# Minibinder design review: chorismate lyase

The target was chorismate lyase from Chitinophaga.

Target sequence: MDLNEIIVLYSAGELSGYEVKERINALGITQTESGRGAENASLWTLQDELPATQPDRSLLHGEVLSLFQKILLTTDGTVTDLISLYKNESIKVDIIDQEIVFADAPAYLQCGREALLLKRIVLLKGPSGNHVYAESIFVIERLSETIRERLLETNLPIGLLWKEERLESHREILTYYIEREDKVSALLGQPAGSDLLSRTYLIHNKQSVLGAITEKFPLTSFR

Starting binder sequence: SDDDDDDDYEAFIFLLRAIFANSGESDGGERRVRSKEAYRLILALLRAFKRRRARRRRAADFF

Backbone model:
């Protein structure tokens, strides 16, 4: 008897809620060492509240950024495709960390109660280097069953999944700015103190907020 | 009618917390899972909850 068997019986209607609790209590479940506990939590940069930093709109109207950098900040398209064209490189995704938590979600996800949150950190890499740090948080309960399965079982890049499933989505840009974050710069092969171009956006499916993504680019790239 | 919907949700939450207790890792008081086995259990539970709610709605239609 294990958790999977209890879930099967629960699904079949063979167990009442009381019987589920009794069966779980009888297992004597304690936390196990099945996962090793990667301590990459210090890399997480998505804020628990609404983004505190307002968009730096002067970046779009001045000469600090190149045209391509302004496009990266504002595009409703995938940055992978844009960077692949700009660099003339095939871009690969490297998953740095992925976890599921059951916790109160940041307010911008509009959950109202504890939610299952998929948190993922990736690097977008090409032959000439690491081009993008991307961090995402998704409300698993708002994803279709097919998308949940593909995200969790196949390590499929999110952009490819969206294309293959023909998911209708809309990106709402919340903020963009220049910042310094040495841990992210190190992952991108940049010296300590390097400037990063950062943007954060929500992904919507119709009226439902599916998640949020933060993307960070070396400021010296894409000029 | 009764509290069957609340009972189902409480059982779902109890199962979900059990998955995290069995497979999760502690980090500053937040529970998190990183194994494919835990992911599969969560997916199975989400499917199970959907099926169970659908079954109860059909039963309620015959009041």
């Amino acid at each position: 008897m294990d958790l999977n068997e209890i879930i099967v019986l629960y699904s079949a209607g063979e167990l009442s809620g009381y019987e589920v609790k009794e069966r779980i209590n009888a297992l004597g479940i304690t936390q196990t060492e099945s996962g090793r506990g990667a301590e990459n939590a210090s890399l997480w940069t998505l804020q628990d509240e609404l983004p505190a930093t307002q968009p730096d709109r002067s970046l779009l109207h001045g000469e600090v950024l190149s045209l391509f950098q302004k496009i990266l900040l504002t595009t409703d398209g995938t940055v992978t495709d844009l960077i692949s064209l700009y660099k003339n490189e095939s871009i690969k995704v490297d998953i740095i960390d992925q976890e599921i938590v059951f916790a109160d979600a940041p307010a911008y996800l509009q959950c109202g109660r504890e939610a299952l949150l998929l948190k993922r950190i990736v690097l977008l890499k090409g032959p000439s280097g690491n081009h993008v740090y991307a961090e995402s948080i998704f409300v698993i309960e708002r994803l279709s069953e097919t998308i949940r399965e593909r995200l969790l079982e196949t390590n499929l890049p999110i952009g490819l999944l969206w294309k293959e499933e023909r998911l209708e989505s809309h990106r709402e840009i919340l903020t963009y700015y220049i910042e310094r974050e040495d841990k992210v710069s190190a992952l991108l092969g940049q010296p300590a103190g390097s400037d990063l171009l950062s943007r954060t956006y929500l992904i919507h499916n119709k009226q439902s907020v599916l998640g949020a993504i933060t993307e960070k680019f070396p400021l010296t790239s894409f000029r | 009618s009764d509290d069957d919907d609340d009972d189902d949700y409480e059982a779902f939450i109890f199962l979900l917390r059990a998955i995290f207790a069995n497979s999760g890792e502690s980090d500053g008081g937040e529970r998190r899972v990183r194994s494919k086995e835990a992911y599969r259990l969560i997916l199975a539970l989400l499917r199970a909850f959907k099926r169970r709610r659908a079954r109860r709605r059909r039963a309620a239609d015959f009041f």

All structures and binding outcomes described here were computed, and none was measured.

## Round 1

The binder received valine in place of Ser23, which had no stable target contact, and lysine in place of Ala44, which grazed target Ile7. The result was a predicted loss. Lys44 lay against target Ile7 and hydrogen-bonded to Asn4, while binder Val33 lost its packing with target Ile100. These contacts left the loss largely unexplained.

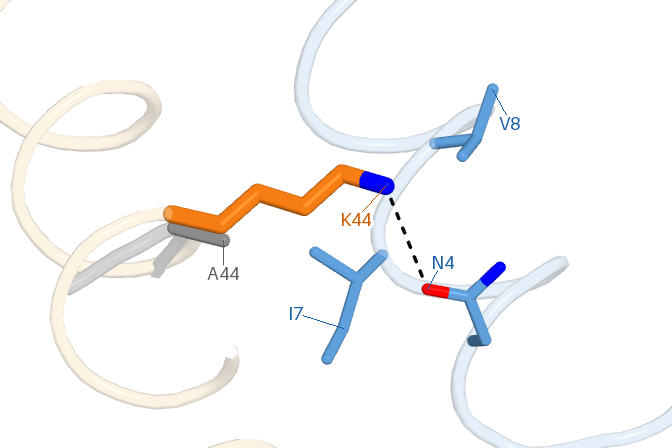
Lysine (orange) in place of Ala44 (gray), with target Asn4, Ile7 and Val8 in blue. Only one of the repeated predictions is pictured each time, with dashes for its possible hydrogen bonds; a bond that most other predictions lack is treated as absent in the text.

## Round 2

Phenylalanine went in place of Leu16, which rested on target Phe102 and Leu116, and glutamine in place of Arg51, which brushed target Ser11. Predicted affinity decreased sharply. Gln51 hydrogen-bonded to Ser11, but Phe16 kept only Leu116, and binder Phe20 lost target Val101. The larger ring may have disrupted this hydrophobic cluster.

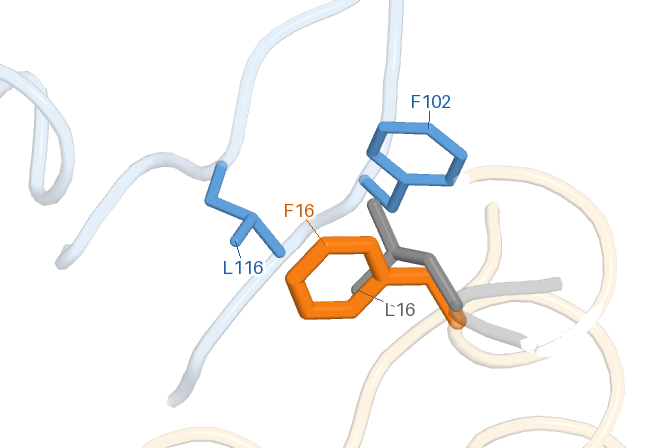
Phenylalanine in place of Leu16, with target Phe102 and Leu116.

## Round 3

This round put tyrosine in place of Phe12, methionine in place of Phe20 and serine in place of Ala48. On the target, Phe12 had grazed Tyr10, Phe20 had covered Ile100, Val101, Phe102 and Leu116, and Ala48 had met Tyr10 and Ser11. The modelled interface deteriorated. Ser48 hydrogen-bonded to Ser11, but Met20 retained only Val101 and Phe102, perhaps filling the site less well.

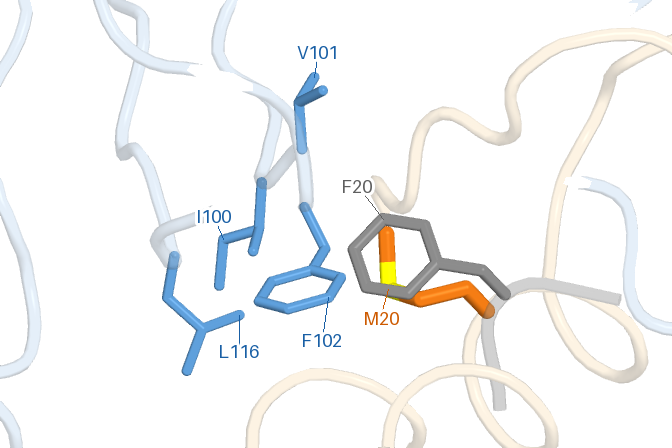
Methionine in place of Phe20, with target Ile100, Val101, Phe102 and Leu116.

## Round 4

The mutations were methionine in place of both Ala11 and Leu41, and alanine in place of Arg47. Ala11 had touched target Gly17 and Val20, Leu41 had touched target Asn4, and Arg47 had formed salt bridges with target Glu145 and Glu149. Predicted affinity hardly moved, and the working design stayed. Both methionines made broader contacts, possibly offsetting the lost bridges.

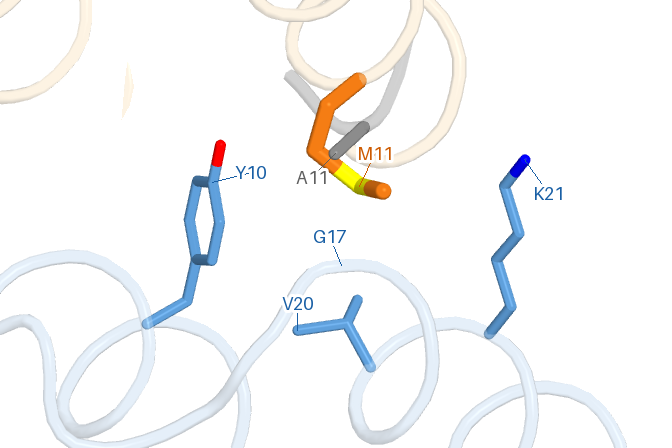
Methionine in place of Ala11, with target Tyr10, Gly17, Val20 and Lys21.

## Round 5

Asparagine was tried in place of Asp27, which had no lasting target contact, with valine in place of Leu41, a neighbour of target Asn4. The pair was predicted to impair binding. Asn27 only skimmed target Ala38 and Asn40, and Val41 target Ile7. Binder Ile42 lost target Ile100, so looser helix packing may have contributed.

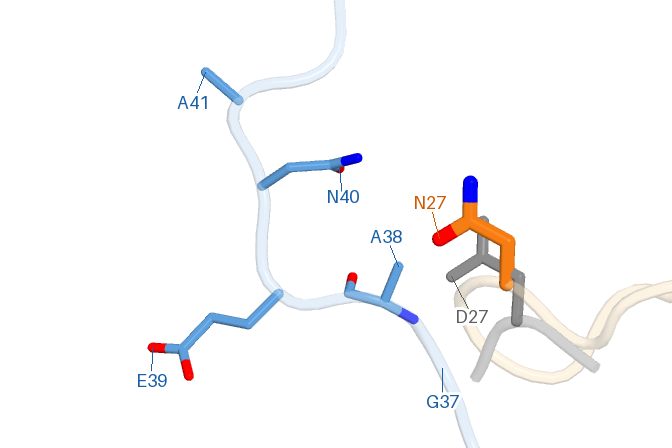
Asparagine in place of Asp27, with target residues Gly37 through Ala41.

## Round 6

The binder took glutamine in place of Glu30, which grazed target Ala103, and phenylalanine in place of Leu46, which sat against target Leu116 and Arg148. This variant was expected to be a weaker binder. Phe46 kept both partners and added target Ile140 and Glu141, so the contacts gave no clear reason.

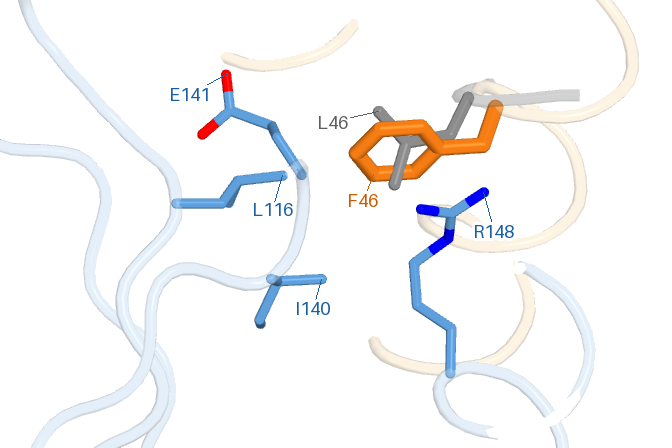
Phenylalanine in place of Leu46, with target Leu116, Ile140, Glu141 and Arg148.

## Round 7

Serine went in place of Phe14, which lay across target Lys21, Ile24 and Asn25, and alanine in place of Leu45, which met target Tyr10. Predicted binding was essentially unchanged, and neither mutation was kept. Ser14 made only faint contacts and Ala45 touched target Ile7, suggesting that both large side chains were dispensable.

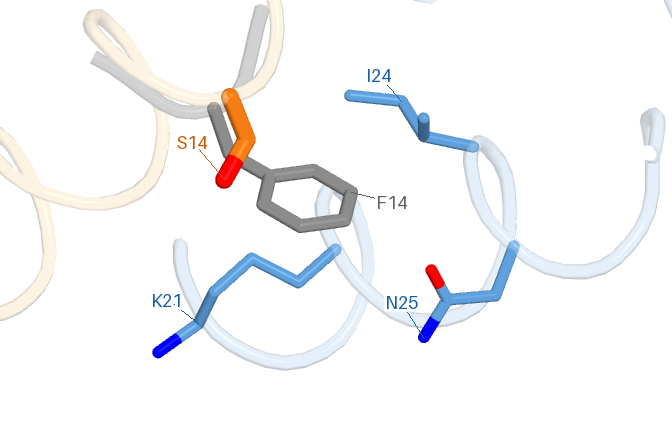
Serine in place of Phe14, with target Lys21, Ile24 and Asn25.

## Round 8

This round introduced phenylalanine in place of Ile19, tyrosine in place of Leu41 and phenylalanine in place of Arg52. On the target, Ile19 had brushed Leu3 and Ile7, Leu41 had met Asn4, and Arg52 had hydrogen-bonded to the backbone of Tyr10 and Leu15. Predicted affinity decreased. Each ring found packing partners, but Phe52 could not supply arginine's hydrogen bonds, one plausible cost.

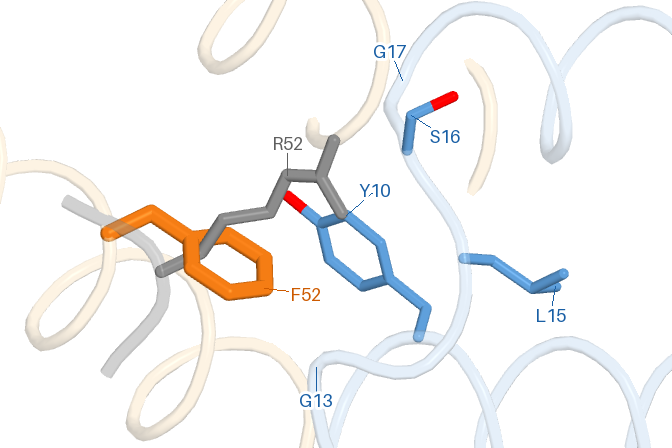
Phenylalanine in place of Arg52, with target Tyr10, Gly13 and Leu15.

## Round 9

The mutations were leucine in place of Asp7, isoleucine in place of Val33 and methionine in place of Leu41. Asp7 and Val33 had hydrogen-bonded to the target backbone at Gly17 and Ile100 respectively, and Leu41 had touched target Asn4. There was no clear predicted change, so the working design stood. Leu7 lost its hydrogen bond, while Ile33 kept its own, presumably because that bond used only backbone atoms.

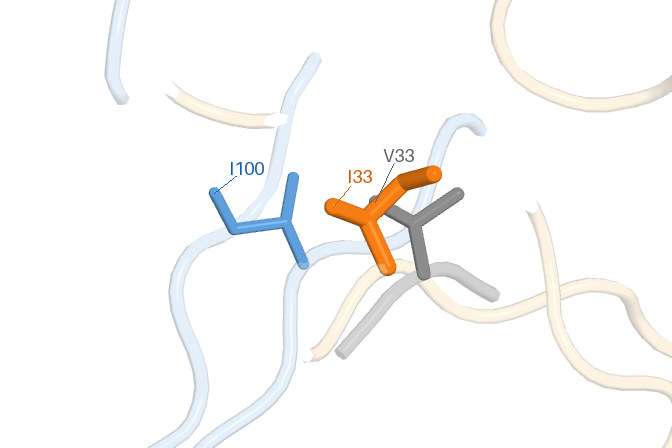
Isoleucine in place of Val33, with target Ile100.

## Round 10

The binder received glutamine in place of Leu15, tyrosine in place of Phe20 and histidine in place of Arg31. Leu15 had nestled among target Tyr10, Val20 and Ile24, and Phe20 had covered target Leu116 and the Ile100 to Phe102 strand, which Arg31 grazed. A large predicted loss followed, and the binder could not be placed reliably. Polar groups entering two hydrophobic sites were a likely cause, though no mutation was isolated.

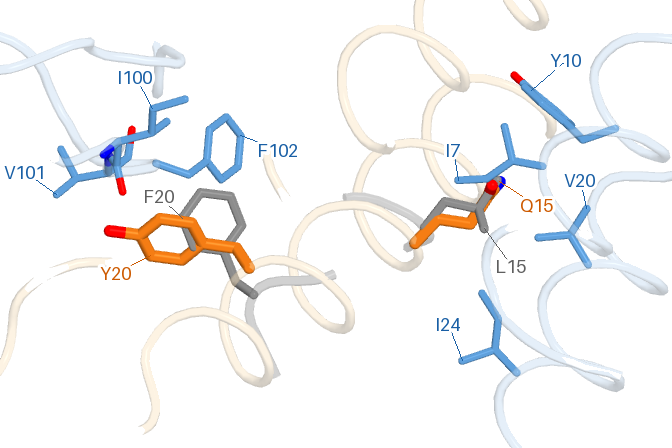
Tyrosine in place of Phe20 and glutamine in place of Leu15, overlaid on the earlier design's pose, with target Tyr10, Val20, Ile24, Ile100 and Phe102.

## Round 11

Leucine went in place of Lys36, asparagine in place of Tyr39 and tryptophan in place of Arg52. Lys36 had skimmed target Leu152 through Asn155. Tyr39 had contacted target Ile100 and Leu152 and hydrogen-bonded to the Gln98 backbone, as Arg52 had to the backbone of target Tyr10 and Leu15. The modelled interface deteriorated markedly. Asn39 kept only Leu152 and Trp52 scarcely reached Tyr10, so the missing hydrogen bonds may have mattered.

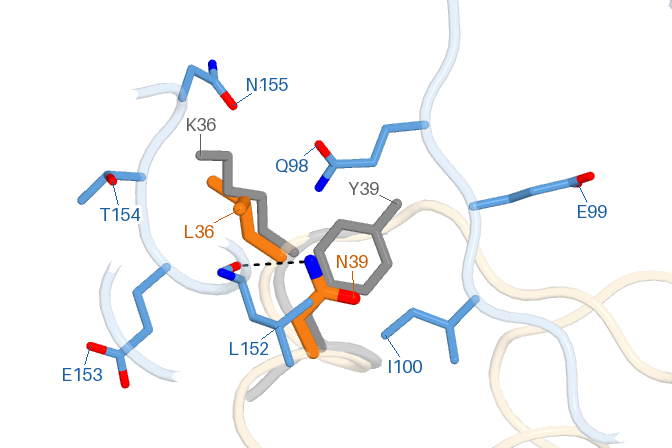
Asparagine in place of Tyr39 and leucine in place of Lys36, with target Gln98, Ile100, Leu152 and Glu153.

## Round 12

Methionine was tried in place of both Glu10 and Ile19, with proline in place of Lys36. On the target, Glu10 had formed a salt bridge with Lys21, Ile19 had brushed Leu3 and Ile7, and Lys36 had grazed the Leu152 region. Together they were predicted to impair binding. Met19 settled against Ile7, but the bridge vanished, Pro36 had no stable contact, and binder Phe14 and Ala18 lost their packing with target Ile24. No single cause stood out.

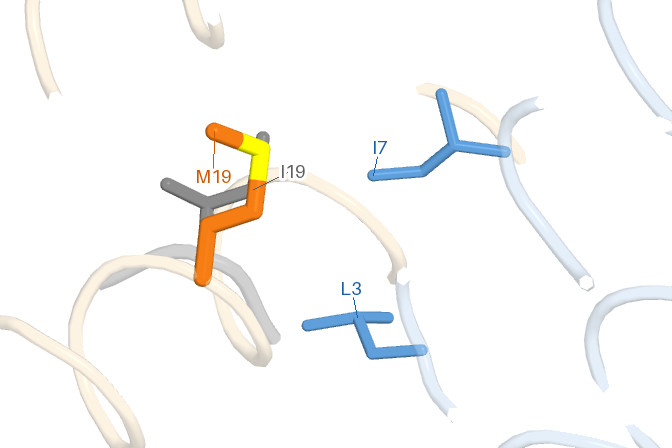
Methionine in place of Ile19, with target Leu3 and Ile7.

## Round 13

The binder took valine in place of Glu30, which grazed target Ala103, and glutamine in place of Tyr39, which engaged target Gln98, Ile100 and Leu152. Predicted affinity increased, and this variant became the working design. Val30 had no stable contact in this model. Gln39 preserved tyrosine's packing and backbone hydrogen bond and also bonded to the Gln98 side chain. Its longer reach than asparagine may have helped, although the gain belonged to the pair.

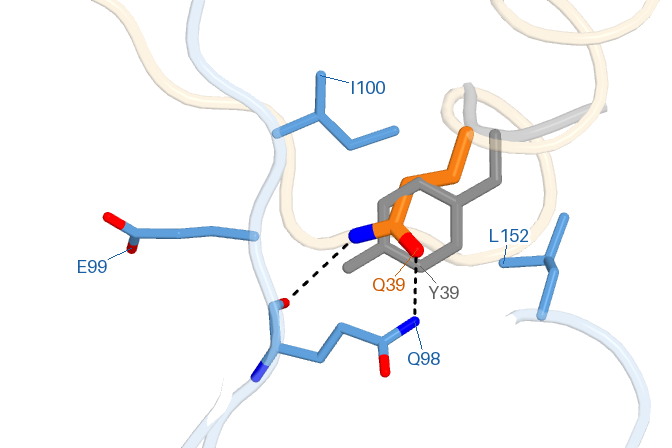
Glutamine in place of Tyr39, with target Gln98, Glu99, Ile100 and Leu152.

## Round 14

Proline went in place of Lys36, now hydrogen-bonded to the backbone of target Leu152, and arginine in place of Lys50, which lay against the similarly charged target Arg148. Predicted affinity held steady, and neither mutation was adopted. Pro36 lost its contact. Arg50 bonded to the backbone of target Glu141 but probably still faced repulsion from Arg148.

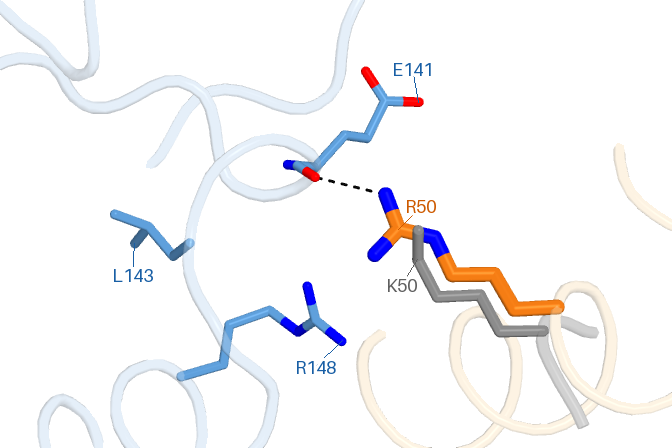
Arginine in place of Lys50, with target Glu141, Leu143 and Arg148.

## Round 15

This round put histidine in place of Leu15, and valine in place of both Gln39 and Ala48. On the target, Leu15 had contacted Tyr10, Val20 and Ile24, Gln39 had bonded to Gln98, and Ala48 had met Tyr10 and Ser11. The variant was expected to be a much weaker binder, and no trustworthy complex emerged. As in round 10, a polar replacement for binder Leu15 was suspect, but either valine could have contributed.

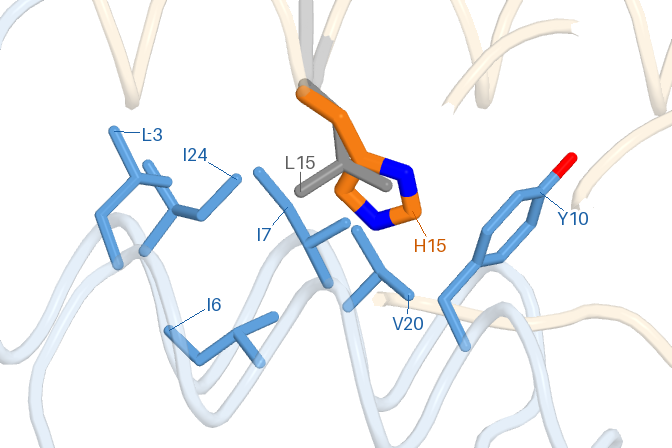
Histidine in place of Leu15, overlaid on the earlier design's pose, with target Ile7, Tyr10, Val20 and Ile24.

## Round 16

The mutations were histidine in place of Arg32, tyrosine in place of Phe49 and glutamate in place of Lys50. On the target, Arg32 had formed a salt bridge with Glu99, Phe49 had grazed Tyr10, and Lys50 had faced Arg148. The modelled interface improved, and all three entered the working design. His32 hydrogen-bonded to Glu99 and lay against target Val101, while Tyr49 remained peripheral. Glu50 formed a salt bridge with Arg148. Turning repulsion into attraction was a plausible reason, though it was not tested alone.

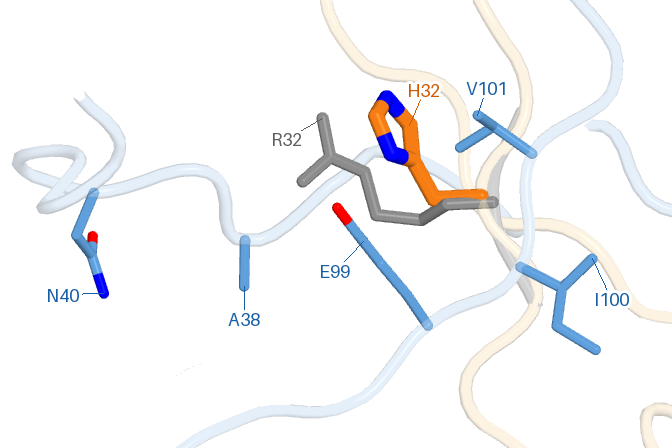
Histidine in place of Arg32, with target Glu99, Ile100 and Val101.

## Round 17

Glutamate was tried in place of Asp7, by now without a stable contact, and valine in place of Ile13, which rested on target Phe102. Predicted binding stayed level, and the working design was retained. Glu7 reached target Gly17 and Val13 still met Phe102, which apparently tolerated a smaller hydrophobic partner.

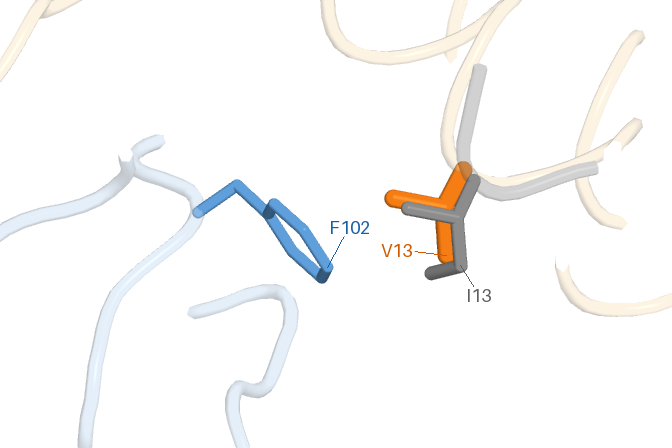
Valine in place of Ile13, with target Phe102.

## Round 18

The binder received glutamate in place of the unengaged Asp7, and tyrosine in place of Phe20, which covered target Ile100, Val101, Phe102 and Leu116. The outcome was a predicted loss. Tyr20 hydrogen-bonded to the backbone of Ile100 and Phe102 but packed against Phe102 alone. Since Glu7 had been tolerated in round 17, the added hydroxyl probably cost more in packing than its bonds returned.

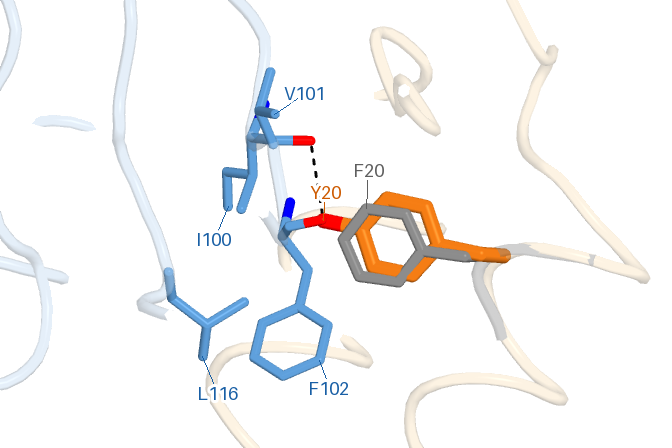
Tyrosine in place of Phe20, with target Ile100, Val101, Phe102 and Leu116.

## What the predictions favored

The best design came from round 16 and was expected to be a stronger binder than the start. It carried the new residues Val30, His32, Gln39, Tyr49 and Glu50, and its interface was confidently modelled.

Final binder sequence: SDDDDDDDYEAFIFLLRAIFANSGESDGGVRHVRSKEAQRLILALLRAYERRRARRRRAADFF

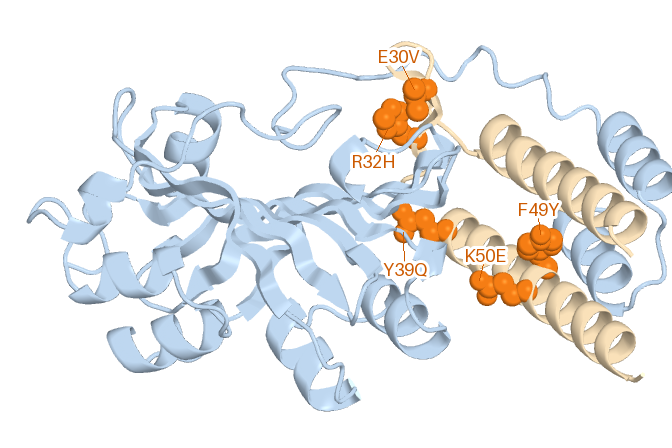
The final complex, with the target pale blue, the binder pale orange and side chains that differ from the start as orange spheres.

Because mutations always came in groups, preferences at single positions remained inferences. The predictions favored a hydrophobic face on the binder's first helix: Leu15 against target Tyr10, Val20 and Ile24, and Leu16 and Phe20 against the target patch around Phe102 and Leu116.

Around that core, they favored matched polar partners. Binder Val33 paired backbones with target Ile100, His32 bonded to target Glu99, Gln39 to target Gln98, and Arg52 to the backbone of target Tyr10. An acidic side chain at binder position 50 suited target Arg148.

Binder positions 13, 14 and 45 tolerated smaller side chains. The predictions disfavored variants with polar residues at 15, methionine or tyrosine at 20, asparagine or valine at 39, or aromatic rings at 16, 46 or 52, even where new contacts appeared.